# Tuning a minibinder against ADP-ribosyl-[dinitrogen reductase] glycohydrolase

The target was ADP-ribosyl-[dinitrogen reductase] glycohydrolase: MWGAIAGDVIGSYFEQVPTKSTQFYLFREESTFTDDTVLTVAVADWLLHDTDLVSTLQRYVRRYPDAGYGHTFLTWAQFRQRMPYQSWGNGSAMRVSPVAYAAETLADCLYLAKKSAEVTHNHQQGIYGAQATAACVFLARTGKSKSEMRDYVENKFQYDLQRTLEEIRPHYVFDVSCQGSVPESIIAFLESTDFESAIRNAISLGGDADTMACIAGAIAEPFYGGVPEEMMNQVLPLLDDRIRETVNEFHNRFIG

The starting minibinder was: MPPSDMSIREIFRELKKLLFLLDQVPDDSEESRRIRARAIELLIVLHQKELANFRTGGRRADR

Structure prediction before any mutation:
């Protein structure tokens, strides 16, 4: 889970101050965790405790009310709604990564990804974004190559992963849809050479930087064998004790 | 008024009113069910309008 959290923190500044460059300071005084981190931890909590996912997500919103949720999601939580609102936003993909560690098979991974998404994001594209992200995390942690991940995601979800960052970056604009951000986040990972370059690639597109870095970081972490220690030394002090304890408990249970 | 005929600002205003009304009634009442049913209709349309703005106008377009 640290890859998703690190991606969120590093990307947080660039949501407001977008860049088309890969050359920037990873951490700034303004860097912070956002709704991406909070809801990722909420999904982990759900998997740990076999609780009701709707109430778990809404409890985390109440605990962290200023994390920067989308207006519809925040309002859904305030009403204590149980019905989904047909979202295809990338909020399903940004929170999904813990599912890939709790799953024993790729089929279980796709099932749990759908269950995690559909409580808000029951639109097909919202489900696909969550499933594609979770599948990439699962394939990375089980030793599959970037070529194998690309082939699987293209065939299963019909994402065009043959595009390059050089082709995408000049024209890419802010897009919060799964279909308009998850494929590009995966490409950012596919063209990376290490964890840091995956994050830099995602942010350099100039879009929804914290969410795209959250997705790319979630995939990069298991693929490259972890988040660099120097990044973790910057991320950990920004979190509170509850977030750190939940993530550590999740890793002890499902990662080992 | 059907939610599809409302602006984003009108939908937020109605949701704010509904949230205030929801606080005034028991959670298991017929009125609470009616309020939540109206709210989910509004939320579906709100989200569709916001996502359309995100795809064309960036993050600030949804505010």

Every complex described here was modelled, and every binding outcome is a prediction rather than a measurement.

## The second helix

The first variant, H47Y/R59P, was predicted to weaken binding. On the binder's second helix, H47 had hydrogen-bonded to target T72 and S87. Tyrosine kept the S87 bond and reached the backbone of W88 and G89, but gave up the bond to T72. In the binder's tail, proline lost the contact R59 had made with target F174. Either mutation could have been responsible, and the starting design remained the incumbent.

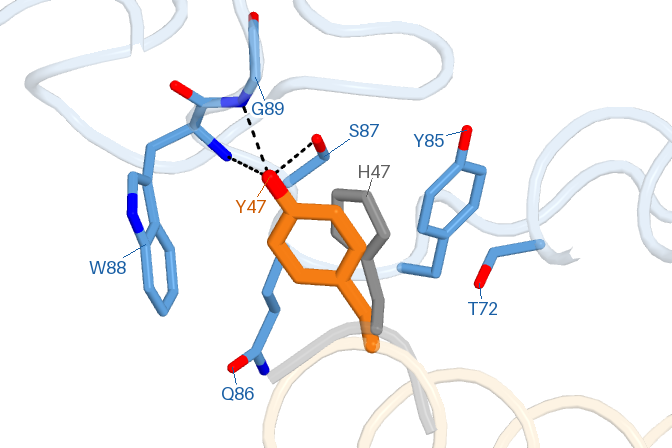
H47Y near target T72, S87, W88 and G89, with the old side chain gray, the new one orange and target residues blue. The close-ups each come from a single predicted structure, whose polar contacts are dashed; only those that persist from model to model count as bonds in the text.

With I40Q/Q48F, both on the second helix, the modelled interface deteriorated sharply. I40 had rested against target Q81, M83 and Y85. Glutamine formed hydrogen bonds there but lost Y85, while position 48 touched target W88 before and after. Polar bonds may have been poor compensation for hydrophobic packing.

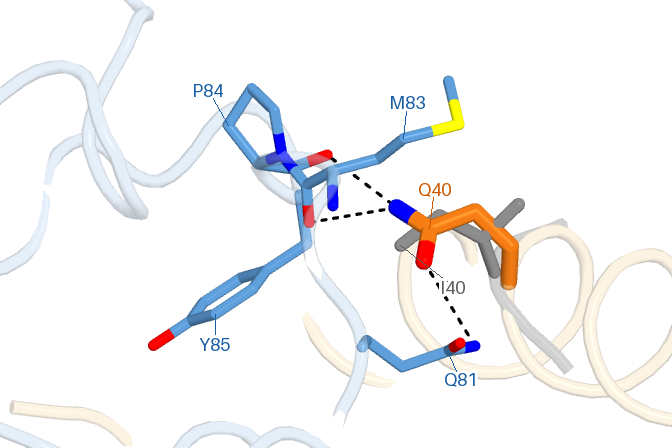
I40Q beside target Q81, M83, P84 and Y85.

## Around target F79 and H71

F12M/R36V underperformed badly in silico. F12, on the first helix, had lain against target H71, and R36, on the second, had hydrogen-bonded to the backbone of target F79 and, through its own backbone, to Q81. The variant could not be placed reliably, leaving no new contacts to interpret.

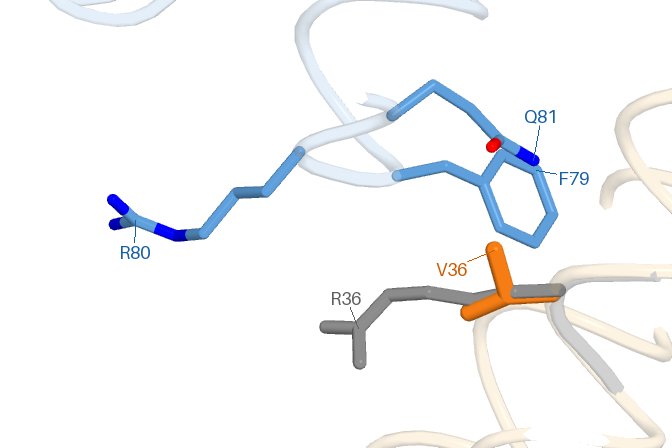
R36V near target F79, R80 and Q81, with the variant laid onto the earlier design's pose.

L19F/R36L was predicted to weaken binding greatly. First-helix L19 had nestled against target Q78 and F79, and again no trustworthy binding arrangement emerged. This variant and the previous one both put a hydrophobic residue at 36, suggesting that a polar side chain mattered there, although neither isolated it.

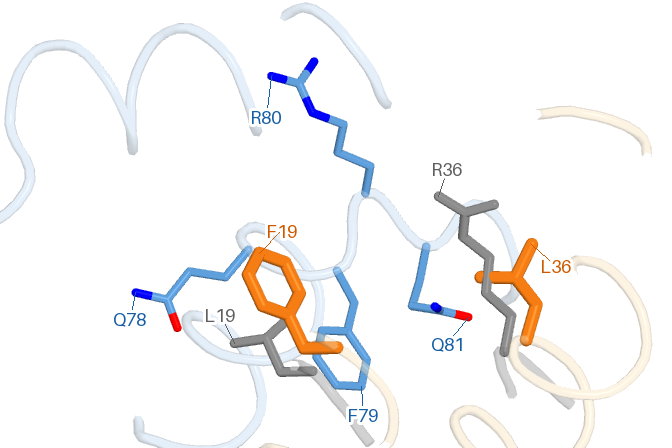
L19F/R36L around target Q78, F79, R80 and Q81.

F12R/F54E improved the modelled interface and became the incumbent. Arginine only grazed target H71, while glutamate, late in the second helix, kept the phenylalanine's contact with target V176 but not F174. These thinner contacts do not explain the gain.

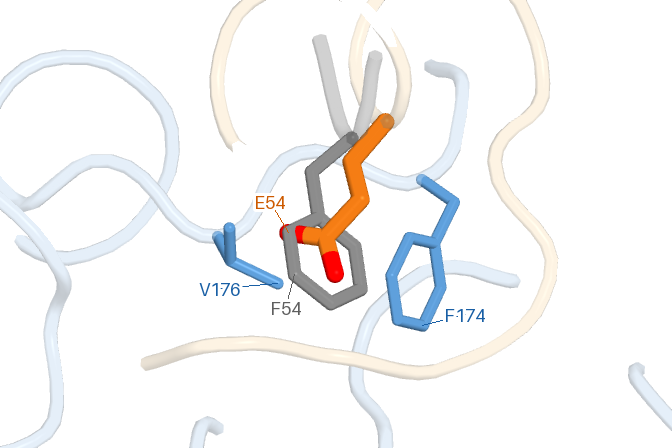
F54E beside target F174 and V176.

A39E/L43V fell far behind the new incumbent in silico. On the second helix, A39 had sat against target F79, and L43 against T72, T75 and W76. The variant had no dependable placement. Adding charge beside an aromatic ring and shortening a well-packed leucine are both plausible causes.

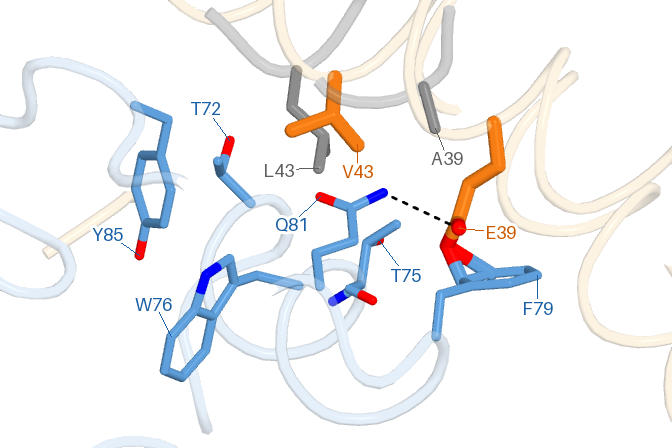
A39E/L43V near target T72, T75, W76 and F79.

## The tail and the target's acidic pocket

A61G/R63K left predicted binding essentially unchanged. In the incumbent, the binder's terminal R63 formed salt bridges with target E15, D35, D36, D208 and D210. Lysine retained those to D36, D208 and D210, so its positive charge may have sufficed. Tail position 61 only skimmed the target with either residue.

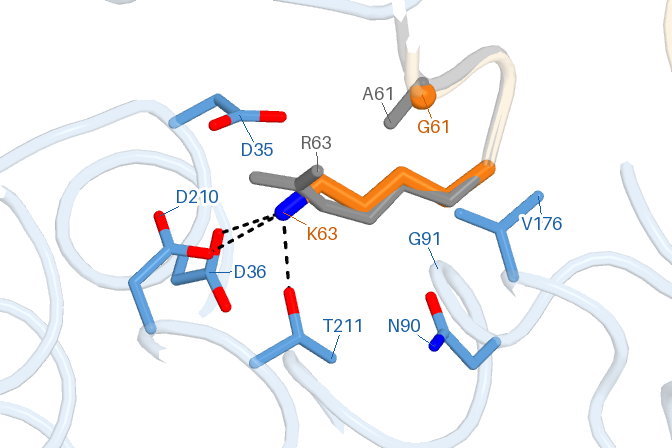
A61G/R63K near target D35, D36, V176 and D210.

E50M/R63K also ran level with the incumbent in silico. Methionine exchanged the second helix's E50 hydrogen bond to target T72 for contact with H71, and lysine still paired with target D36 and D210. The E50 bond appeared replaceable, but neither lysine variant was carried forward.

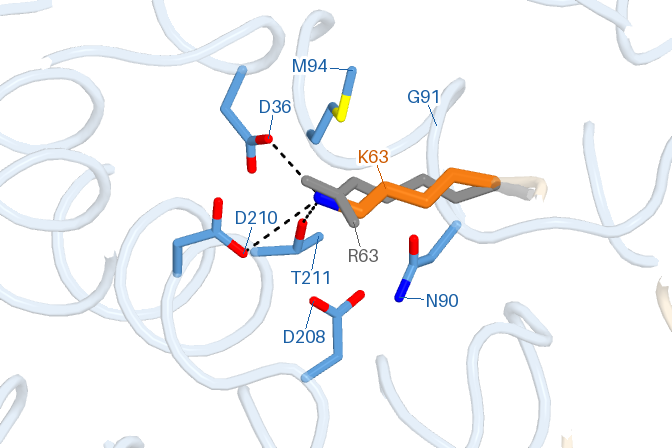
R63K among target D36, G91, D208, D210 and T211.

## Where the helices meet target T72 to W88

I35V/A39I, on the second helix, made the modelled interface deteriorate markedly. Valine lost a faint contact with target F79, and isoleucine at 39 met Q81 instead of F79. Binder L15 and L18 also came away from F79, and L19 from Q78. Extra bulk at 39 may have disturbed the seating of both helices, which would also fit the A39E result.

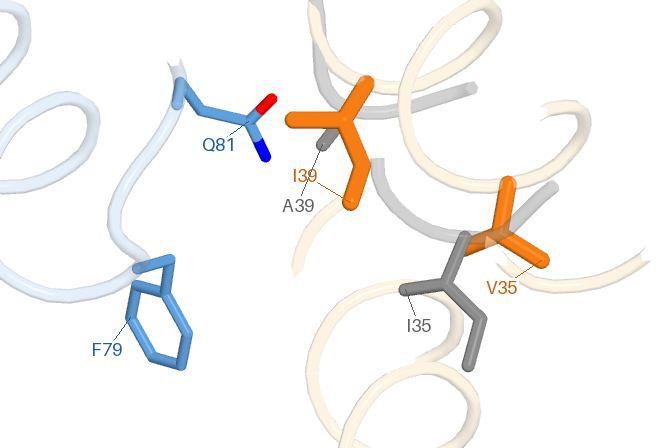
I35V/A39I beside target F79 and Q81.

R36Q/L51T made little difference to predicted binding and was not kept. Glutamine preserved the hydrogen bond to the backbone of target F79 and added another to Q81, while threonine, further along the second helix, maintained leucine's contact with target W88. Set against the valine and leucine variants, this suggested that position 36 needed a hydrogen-bond donor more than a charge.

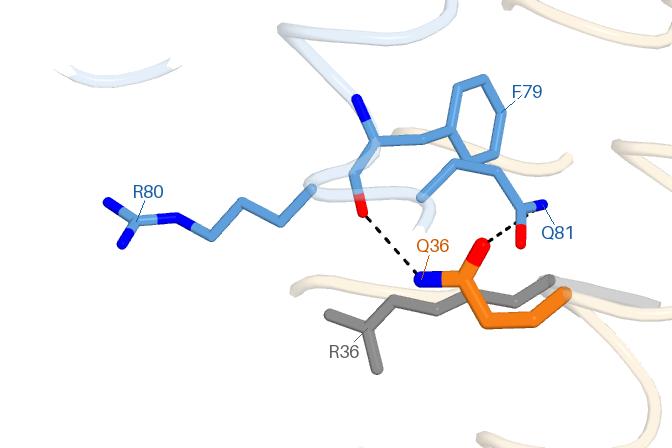
R36Q next to target F79, R80 and Q81.

For L15V/L43Y, the prediction was much weaker binding. First-helix L15 had touched target F79, and L43 had fitted against T72, T75 and W76, but the variant's position on the target was uncertain. Both a smaller and a larger residue at 43 had now accompanied large losses, hinting at a leucine-sized space, though each came with another mutation.

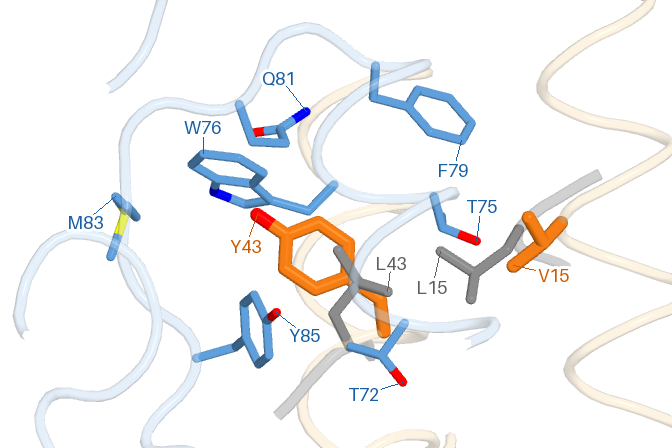
L15V/L43Y near target T72, T75, W76 and F79.

## From target F79 to the D175 loop

E54A/R60P performed about as well as the incumbent in silico and did not replace it. Alanine merely brushed target F174 and V176, where glutamate had leaned on V176, and tail position 60 made no lasting contact either way. Glutamate at 54 apparently contributed little.

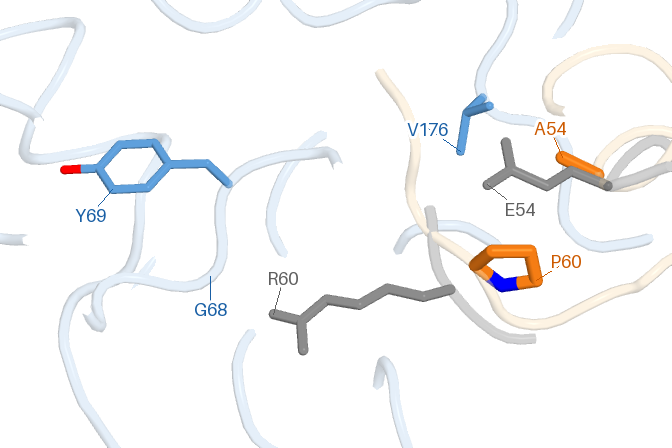
E54A/R60P with target G68, Y69 and V176.

L22W/H47T outperformed the incumbent in silico and took its place. On the first helix, tryptophan kept leucine's contact with target F79 and extended to R80. Threonine gave up histidine's hydrogen bonds to target T72 and S87 but stayed against Y85 and S87. Binder R36 also gained a bond to the R80 backbone, and R12 settled against target H71. A broader ring at 22 or a smaller residue at 47 may have improved the fit.

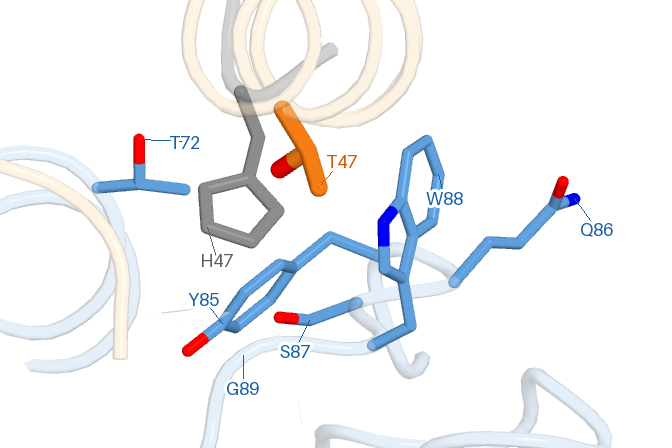
H47T near target T72, Y85, S87 and W88.

I40M/E54Y was predicted to strengthen binding further, and both mutations were kept. Flexible, hydrophobic methionine retained target Q81 and M83 and recovered Y85, which I40 had lost in the previous step. Glutamate at 54 had by now been sitting close to the similarly charged target D175. Tyrosine removed that likely repulsion, lay against W88 and hydrogen-bonded to D175 and S177. Both mutations could have contributed.

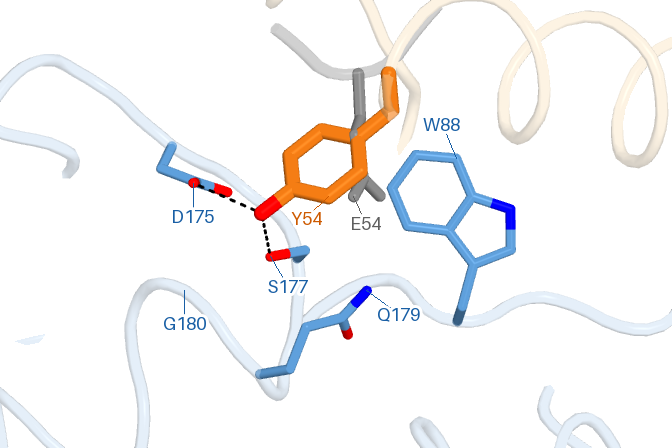
E54Y near target W88, D175 and S177, with the old binder laid onto the new pose.

Under L18Y/M40T, the modelled interface deteriorated steeply, so the incumbent stood. First-helix tyrosine made fuller contact with target F79 than leucine had, but threonine at 40 lost Y85 while hydrogen-bonding to Q81 and still touching M83. The echo of I40Q pointed to a hydrophobic preference at 40, without excluding a cost from L18Y.

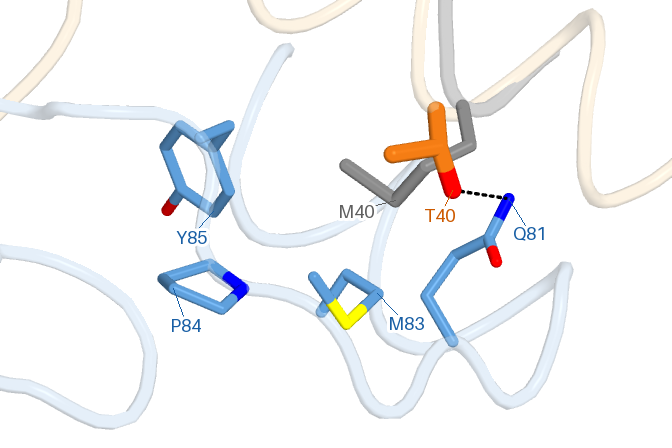
M40T beside target Q81, M83, P84 and Y85.

## The whole interface

The best design carried F12R/L22W/I40M/H47T/F54Y, gave a confidently modelled interface and far outperformed the start in silico: MPPSDMSIREIRRELKKLLFLWDQVPDDSEESRRIRARAMELLIVLTQKELANYRTGGRRADR

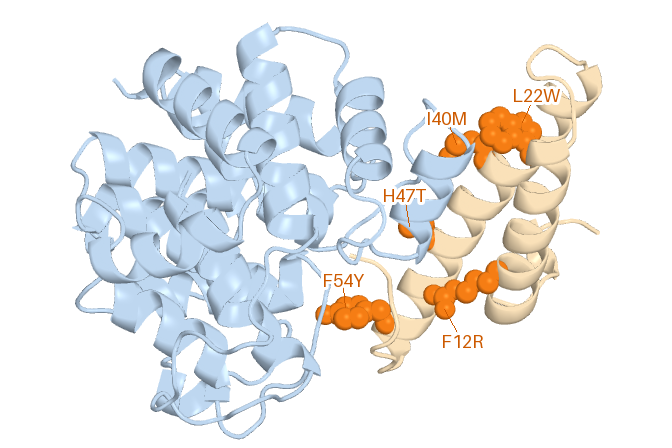
The final complex, with the target pale blue, the binder pale orange and side chains that differ from the start as orange spheres.

Because mutations came in pairs, preferences at single positions remain inferences. The predictions favored a binder that surrounded target F79 with hydrophobic L19 and W22 and a small A39, and set leucine at 43 against target T72, T75 and W76. Beside these, they favored a hydrogen-bond donor such as arginine or glutamine at 36, and a hydrophobic side chain at 40 reaching target Y85.

Further along, the favored combination was compact threonine at 47, leucine or threonine at 51 against target W88, and tyrosine at 54 bonding to target D175 and S177. In the tail, D62 hydrogen-bonded to the backbone of target H71 and T72, and either arginine or lysine at 63 suited the acidic pocket.

The predictions argued against hydrophobic replacements at 36, bulk or charge at 39, polar residues at 40 and resizing the leucine at 43.